Student: The target is a HesB/YadR/YfhF family protein from Bacillaceae: MTIKIDQEAFKWFEREFDTPKPFHIRLYPQYAGFGDKNKGYSLAFSLETPAIAAEQQIIDGITFYVESNDTWFFNETDVEIKYSDTAGEIFTKYNEHH

The starting binder is an antibody Fv: VH: QVQLVQSGAEMKKPGSSVKVSCKASGGSINNHGIDWVRQAPGQGLEWMGGILVDYNYAKYAEKFQGRLTITADRATNTAYMELSSLRFEDTAIYYCARLNLRGGPSRIFDYWGQGTLVTVSS VL: DIVMTQSPLSLPVTPGEPASISCRSNQSLSSPGRFTTLNWYLQRPGQSPQVLIYFVSNRAPGVPDRFSGSGSGTDFTLKISRVEAEDVGVYYCMQGRKRPLTFGPGTKVDIK

Folding the sequences together gives this model.
């Protein structure tokens, strides 16, 4: 599993997390659905330092990482975080391995 | 359980400075923020500033910029605020609070100190 | 800065009746991939504040289910379905989205 962050999405993280570099962004599954169990999880982000990171990507002073306890959400997928100019917000694309 | 214990009440003159301590027990200040919130007599809560302990990064509300300094000492598990150039309107109860950033709901004040009364009078 | 307002500022209540407190922000508190960090704190007379509701609608441990939170974007509500004498105090909403972190002015709930 890999973490890819598009350039415009990266700029969104710089603006959103008003903290001087270097810092850490945890990627984790968040239950978001009202009764939607299997598709109710989405990717969430928080400013946290790692405890036991399983995967990470360091880009220009920001470490994007996944905790080992959360790898179940990402199994057999690559995560791409992109930015929509039209919506003015980031979104996540999951790419399955073959 | 995490407890935040603050230093005792202070009587200060205008133009002087005050330094208030906030010592944590039952848990570390690491991986969290320690923020300072004051409450003037009969008034609401006012966020003054806070420090992200792991990053040694402090941010202040604009009205306190230049006279407020927030620090943390990891060895003693203690955060401090120092407010200089005290005025009569700085008379308030000063609370420290832990800004949770790990292991639970983020960006809430999950533990608060007992408060420190600072009285500014001639 | 995100400005928080509350209504009403003073709320006299009769025990057993419902109560409702409004909180509004001048900017959306929603953000992609993040909880809406709108939190409610209760300060009982002579005490430090304590977290009551976090992330709009989640009760902190030990908070009775007569307390509920709702809302989105810029408009949020705290409800008490049946007010008890122990619910007296000042209720503050707070946004945790951006520094400076900001509180509403507070709503004083008191028995009339």
């Amino acid at each position: 599993m890999t973490i890819k962050i598009d350039q415009e999405a990266f700029k969104w993280f710089e603006r959103e997390f008003d903290t001087p570099k270097p810092f850490h962004i945890r990627l984790y599954p968040q239950y978001a659905g009202f009764g939607d169990k299997n598709k109710g999880y989405s990717l969430a982000f928080s400013l946290e330092t790692p405890a036991i990171a399983a995967e990470q990507q360091i880009i220009d002073g920001i470490t994007f990482y996944v905790e080992s306890n959360d790898t179940w959400f990402f199994n057999e997928t690559d995560v791409e975080i992109k930015y929509s100019d039209t919506a003015g917000e980031i979104f996540t694309k999951y790419n399955e391995h073959h | 359980q995490v407890q935040l214990v603050q230093s005792g009440a202070e009587m200060k003159k205008p133009g002087s400075s005050v330094k208030v301590s906030c010592k944590a027990s039952g848990g570390s200040i690491n991986n969290h923020g320690i923020d300072w919130v004051r409450q003037a007599p009969g008034q609401g809560l006012e966020w003054m500033g806070g420090i992200l302990v792991d990053y040694n990064y402090a941010k202040y509300a604009e009205k306190f910029q230049g006279r407020l300094t927030i620090t943390a000492d990891r060895a003693t598990n203690t955060a401090y605020m120092e407010l200089s150039s005290l005025r009569f309107e700085d008379t308030a109860i000063y609370y420290c609070a832990r800004l949770n950033l790990r292991g639970g709901p983020s960006r809430i004040f999950d533990y608060w100190g007992q408060g420190t009364l600072v009285t500014v009078s001639s | 800065d995100i400005v928080m307002t509350q209504s009403p500022l003073s709320l006299p209540v009769t025990p057993g009746e419902p109560a409702s407190i409004s909180c509004r922000s001048n900017q959306s508190l929603s953000s992609p991939g993040r909880f809406t960090t709108l939190n409610w704190y209760l300060q009982r007379p002579g005490q430090s504040p304590q977290v009551l509701i976090y992330f709009v609608s989640n009760r902190a441990p030990g908070v009775p289910d007569r307390f509920s939170g709702s809302g989105s974007g810029t408009d949020f509500t705290l409800k008490i379905s049946r007010v008890e004498a122990e619910d007296v105090g000042v209720y503050y909403c707070m946004q945790g989205r951006k520094r400076p972190l900001t509180f509403g002015p507070g709503t004083k709930v008191d028995i009339k």

Where is the site?

Tutor: It spans helical Trp12 and Glu16, the loops Phe17 to Pro22 and Glu48 to Ala51, and strand residues including His24, Tyr28, Gln30, Phe45 and Leu47. Binder residues carry H: or L: for the heavy or light chain, numbered sequentially, while target residues have no prefix. Every structure here, and every verdict on binding, is computed rather than measured.

Student: The first trial changes H:Leu52 to Thr, in CDR-H2. What happens?

Tutor: It comes out behind in the prediction. Neither it nor the starting design has a reliable pose, so contacts cannot say why. Each trial is compared with the parent sequence, the best design so far, which stays unchanged unless beaten.

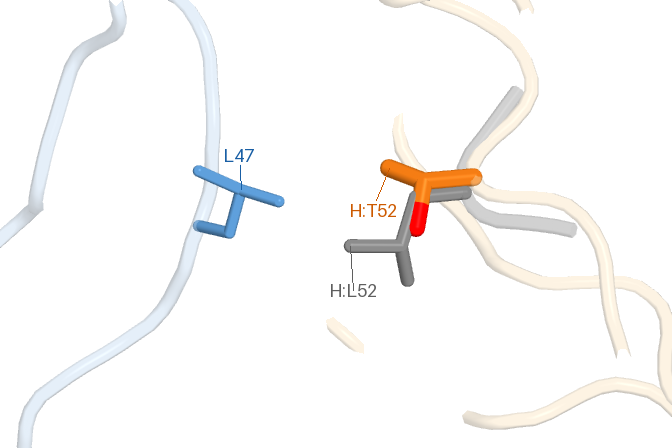
H:Leu52 to Thr near target Leu47, with the old binder overlaid on the new pose, the old side chain gray, the new orange and the target blue. Throughout, dashed lines are the polar contacts of just the one model drawn; the discussion ignores those that don't recur across predictions.

Student: What about H:Tyr55 to Trp, in the same loop?

Tutor: That scores below the parent sequence. The ring system grows and the hydroxyl goes, but the binder's placement stays uncertain.

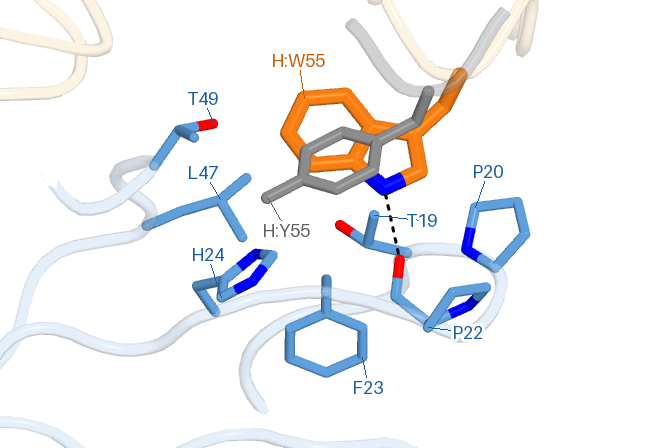
H:Tyr55 to Trp, with target residues including Pro22, Phe23 and His24.

Student: And H:Tyr55 to Glu, with L:Arg99 to Leu in CDR-L3?

Tutor: The pair is computed to be unfavorable. Both edits make the binder more negative, but without a trustworthy pose we cannot blame charge or either residue.

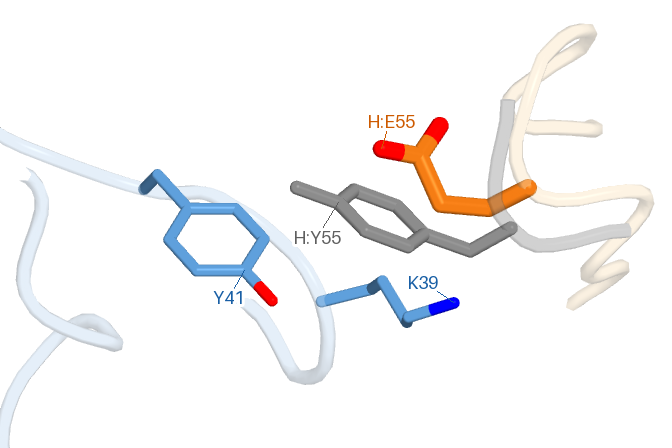
H:Tyr55 to Glu near target Lys39 and Tyr41, with the old binder overlaid on the new pose.

Student: How does H:Tyr55 to Phe fare?

Tutor: Removing just the hydroxyl is predicted to be deleterious. Again there are no dependable contacts to interpret.

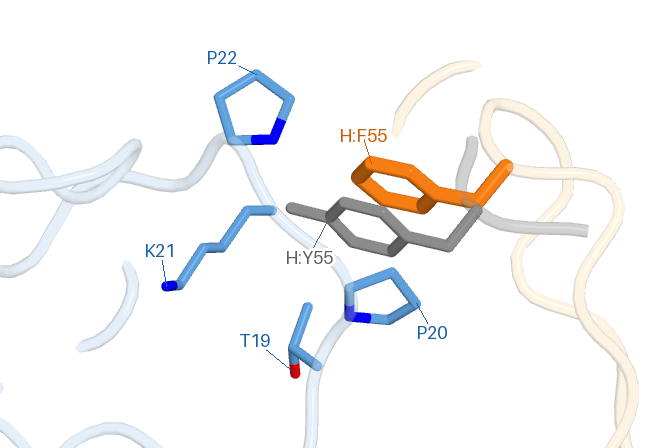
H:Tyr55 to Phe beside target Thr19 to Pro22, with the old binder overlaid on the new pose.

Student: In CDR-H3, what does H:Arg102 to Asn do?

Tutor: It is predicted to impair binding. A long, charged side chain becomes short and neutral, and the pose remains unresolved.

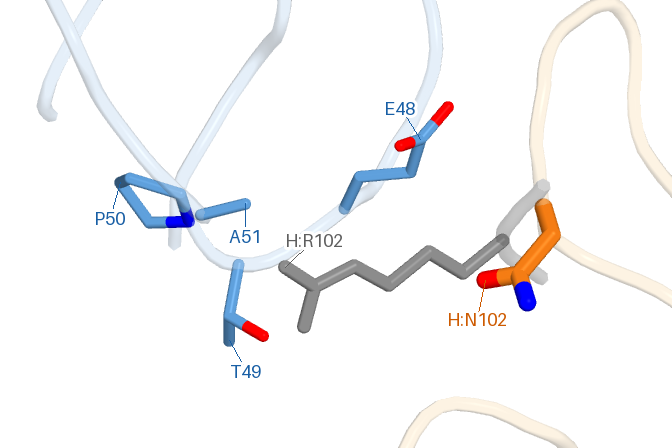
H:Arg102 to Asn, with target Glu48, Thr49, Pro50 and Ala51.

Student: Suppose we combine H:Asp54 to Thr, in CDR-H2, with H:Arg107 to Gln, in CDR-H3.

Tutor: That comes out far ahead in the prediction and becomes the parent sequence. A confident pose emerges, with H:Thr54 resting against Thr49 and H:Gln107 against Leu47. Neutral side chains may be easier than charged ones to bury against these uncharged partners, though neither edit can be credited alone.

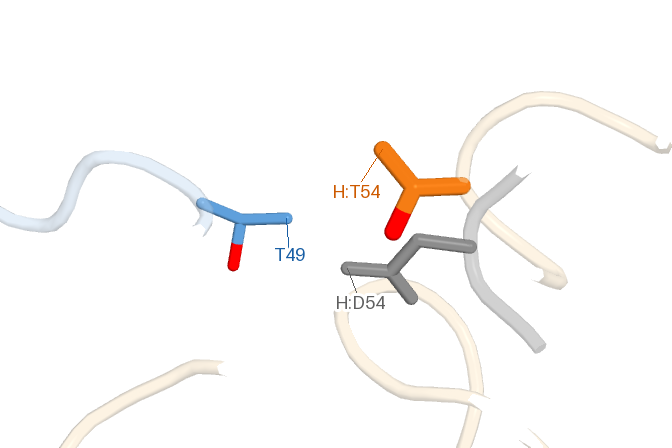
H:Asp54 to Thr, with target Thr49.

Student: Moving to CDR-L1, how about L:Arg34 to Ile?

Tutor: It scores below the parent sequence. The arginine lies along Glu16 and Phe17 and forms a salt bridge with Glu16, whereas isoleucine meets Phe45 and Ile90. The pose shifts, and H:Tyr55 leaves Pro22 and His24 for Leu47. The new hydrophobic contacts apparently fail to repay the lost charge pairing and the rearrangement.

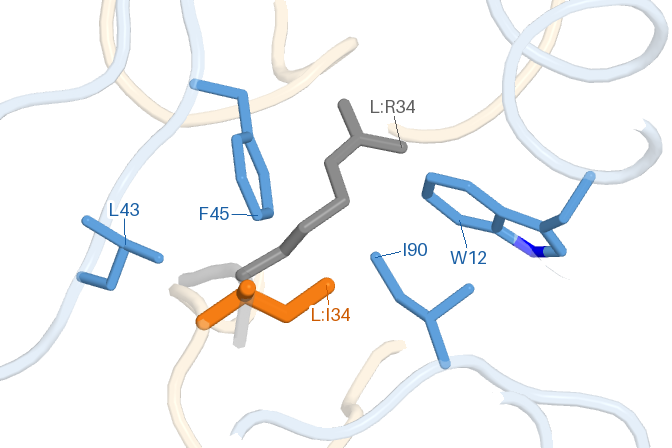
L:Arg34 to Ile with target Trp12, Leu43, Phe45 and Ile90, the old binder overlaid on the new pose.

Student: And L:Thr37 to Asn, further along that loop?

Tutor: This edit is predicted to be beneficial and is carried forward. Neither residue touches the target consistently, so contacts do not explain it. An effect on loop shape is only a guess.

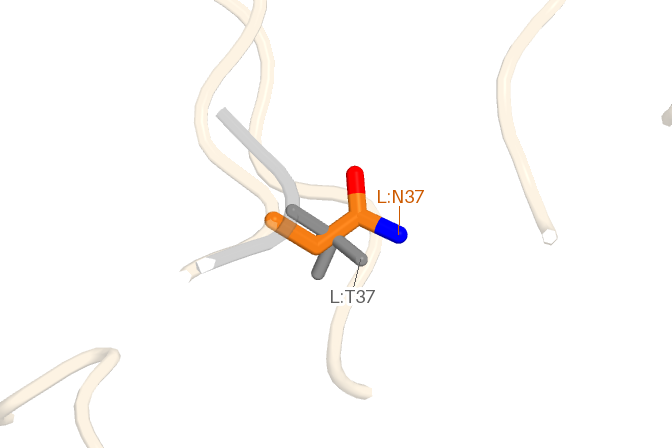
L:Thr37 to Asn, with no target residue close enough to be drawn.

Student: What does H:Leu52 to Thr do in this background?

Tutor: The prediction again puts it behind. Leucine leans on Thr19, while threonine makes no lasting contact, probably because it is too short.

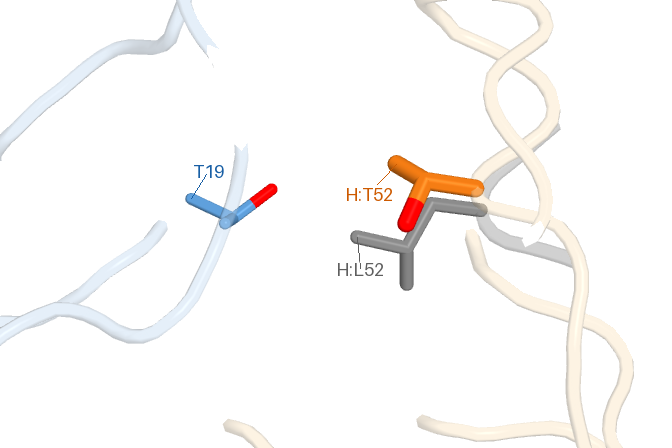
H:Leu52 to Thr, with target Thr19.

Student: And revisiting H:Tyr55 to Phe?

Tutor: It is computed to be strongly unfavorable. The tyrosine nestles against Pro22, Phe23 and His24, hydrogen bonding to both the backbone and side chain of His24. With phenylalanine, the binder has no reliable pose. Since only the hydroxyl differs, those hydrogen bonds appear to anchor the interface.

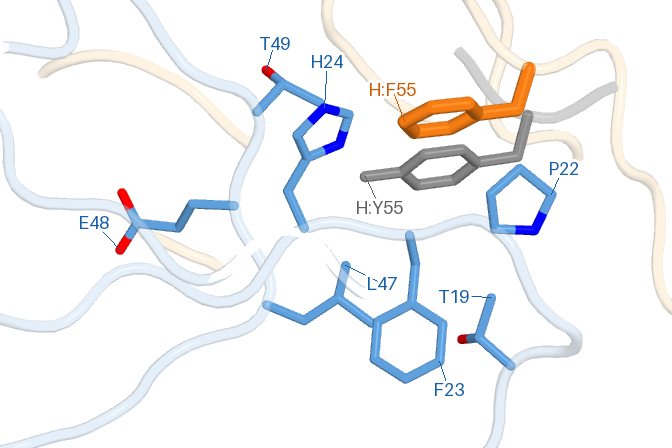
H:Tyr55 to Phe overlaid on the parent pose, with target residues including Pro22, Phe23 and His24.

Student: What about H:Arg102 to Lys together with L:Arg99 to Tyr?

Tutor: Together they are predicted to impair binding. H:Arg102 hydrogen bonds to Thr49 and the Pro50 backbone and touches Ala51, but lysine keeps only the Ala51 contact. L:Arg99 hydrogen bonds with Asp18, which tyrosine merely grazes. A new hydrogen bond from the H:Leu101 backbone to Thr49 does not compensate. Arginine's broad hydrogen-bonding tip may matter at either position.

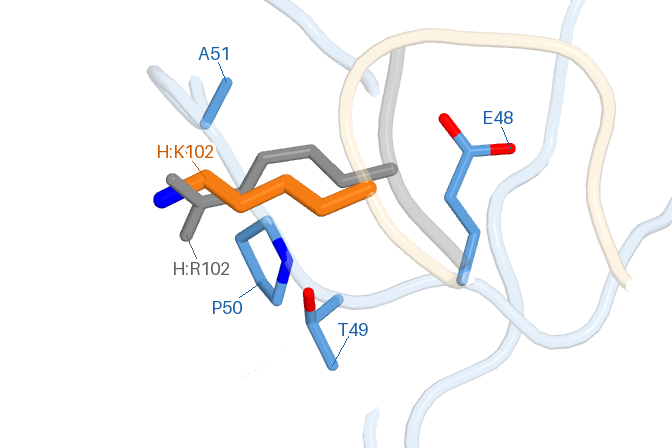
H:Arg102 to Lys, with target Glu48, Thr49, Pro50 and Ala51.

Student: How does H:Tyr55 to Asp compare?

Tutor: It scores far below the parent sequence, and the pose becomes uncertain. Aspartate can accept hydrogen bonds, but it presumably lacks the reach for His24 and has no ring to lay against Pro22 and Phe23.

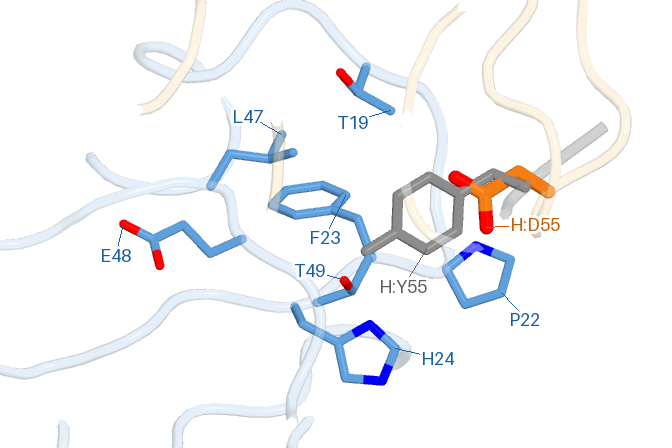
H:Tyr55 to Asp overlaid on the parent pose, with target residues including Pro22, Phe23 and His24.

Student: Take L:Pro32 to Ser with L:Arg34 to Phe, both in CDR-L1.

Tutor: That combination comes out behind in the prediction. Proline sits against Glu89, whereas serine only brushes Glu89 and Ile90. Phenylalanine contacts Trp12, Glu16, Phe17 and Phe45, but the salt bridge disappears, as does the hydrogen bond from L:Ser31 to Glu16. As with isoleucine, hydrophobic contact seems a poor trade for pairing with Glu16, although losing the rigid proline could also contribute.

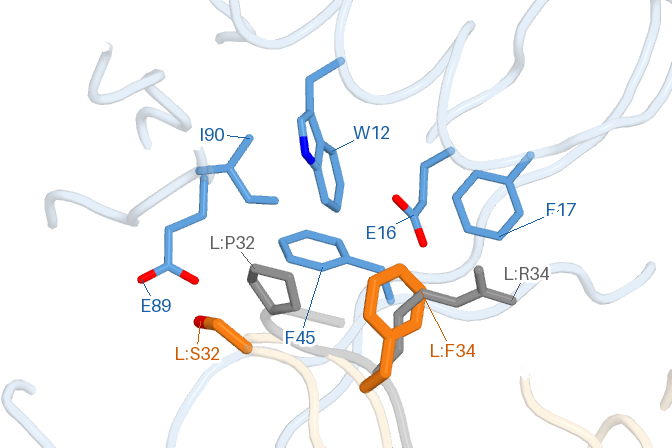
L:Arg34 to Phe and L:Pro32 to Ser, with target Trp12, Glu16, Phe17, Phe45, Glu89 and Ile90.

Student: And next door, L:Phe35 to Asn?

Tutor: It is predicted to improve binding and joins the parent sequence. Phenylalanine simply rests against Tyr28 and Gln30, while asparagine hydrogen bonds to both, suggesting that this patch prefers a polar partner. The H:Leu101 backbone also gains a hydrogen bond to Thr49.

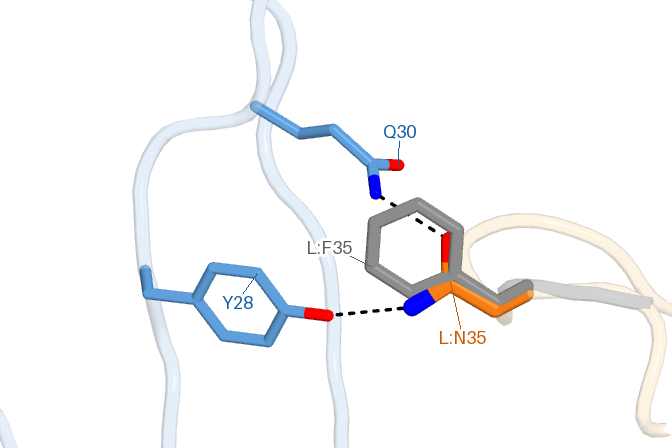
L:Phe35 to Asn, with target Tyr28 and Gln30.

Student: What happens with H:Tyr55 to Thr plus L:Arg97 to Tyr, in CDR-L3?

Tutor: The pair is predicted to be highly deleterious, leaving no dependable pose. Threonine has a hydroxyl but probably cannot reach His24 as tyrosine does, and replacing L:Arg97 removes its salt bridge with Glu16. Other edits at H:Tyr55 upset the pose alone, so the cost of losing this arginine is unknown.

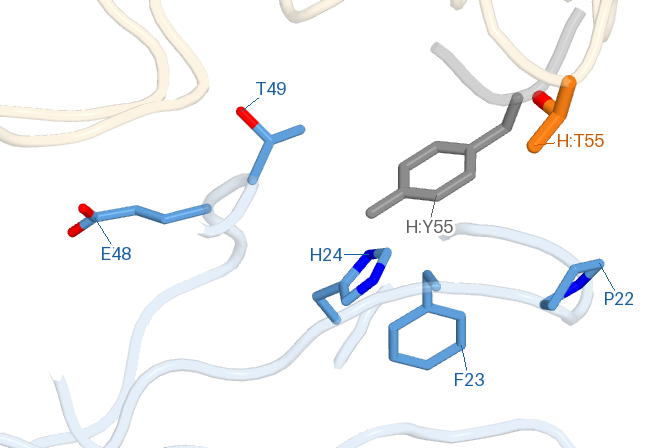
H:Tyr55 to Thr overlaid on the parent pose, with target Pro22, Phe23, His24, Glu48 and Thr49.

Student: Which design is best overall?

Tutor: The one carrying H:Asp54 to Thr, H:Arg107 to Gln, L:Thr37 to Asn and L:Phe35 to Asn. It scores far above the start, with a confidently predicted interface.

Its sequence is: VH: QVQLVQSGAEMKKPGSSVKVSCKASGGSINNHGIDWVRQAPGQGLEWMGGILVTYNYAKYAEKFQGRLTITADRATNTAYMELSSLRFEDTAIYYCARLNLRGGPSQIFDYWGQGTLVTVSS VL: DIVMTQSPLSLPVTPGEPASISCRSNQSLSSPGRNTNLNWYLQRPGQSPQVLIYFVSNRAPGVPDRFSGSGSGTDFTLKISRVEAEDVGVYYCMQGRKRPLTFGPGTKVDIK

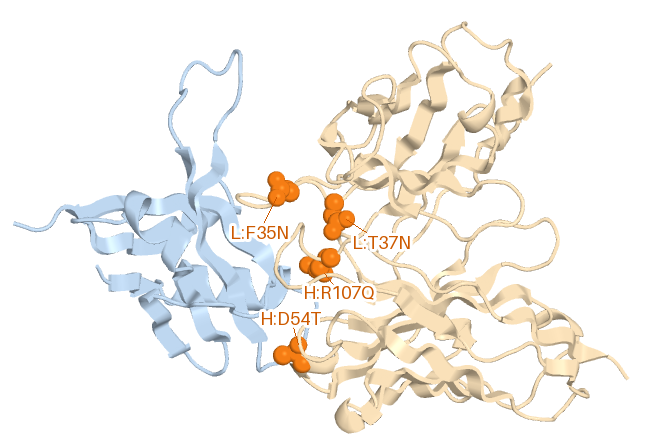
The final complex, with the target pale blue, the binder pale orange and side chains that differ from the start as orange spheres.

Student: So what does this target want from a binder?

Tutor: The predictions favor keeping H:Tyr55 above all, with its ring against Pro22 and Phe23 and its hydroxyl at His24. They favor H:Leu52 reaching Thr19, and the neutral pair H:Thr54 and H:Gln107 against Thr49 and Leu47. On the light chain, they favor a positive L:Arg34 at Glu16, a polar L:Asn35 at Tyr28 and Gln30, and, for unclear reasons, L:Asn37.

H:Arg102 at Thr49 and Pro50, L:Arg97 at Glu16 and L:Arg99 at Asp18 also look worth keeping, though their individual roles are less certain. The predictions argue against shortening H:Leu52, replacing H:Tyr55, restoring the charged pair at H:54 and H:107, or trading the salt bridges with Glu16 for hydrophobic bulk.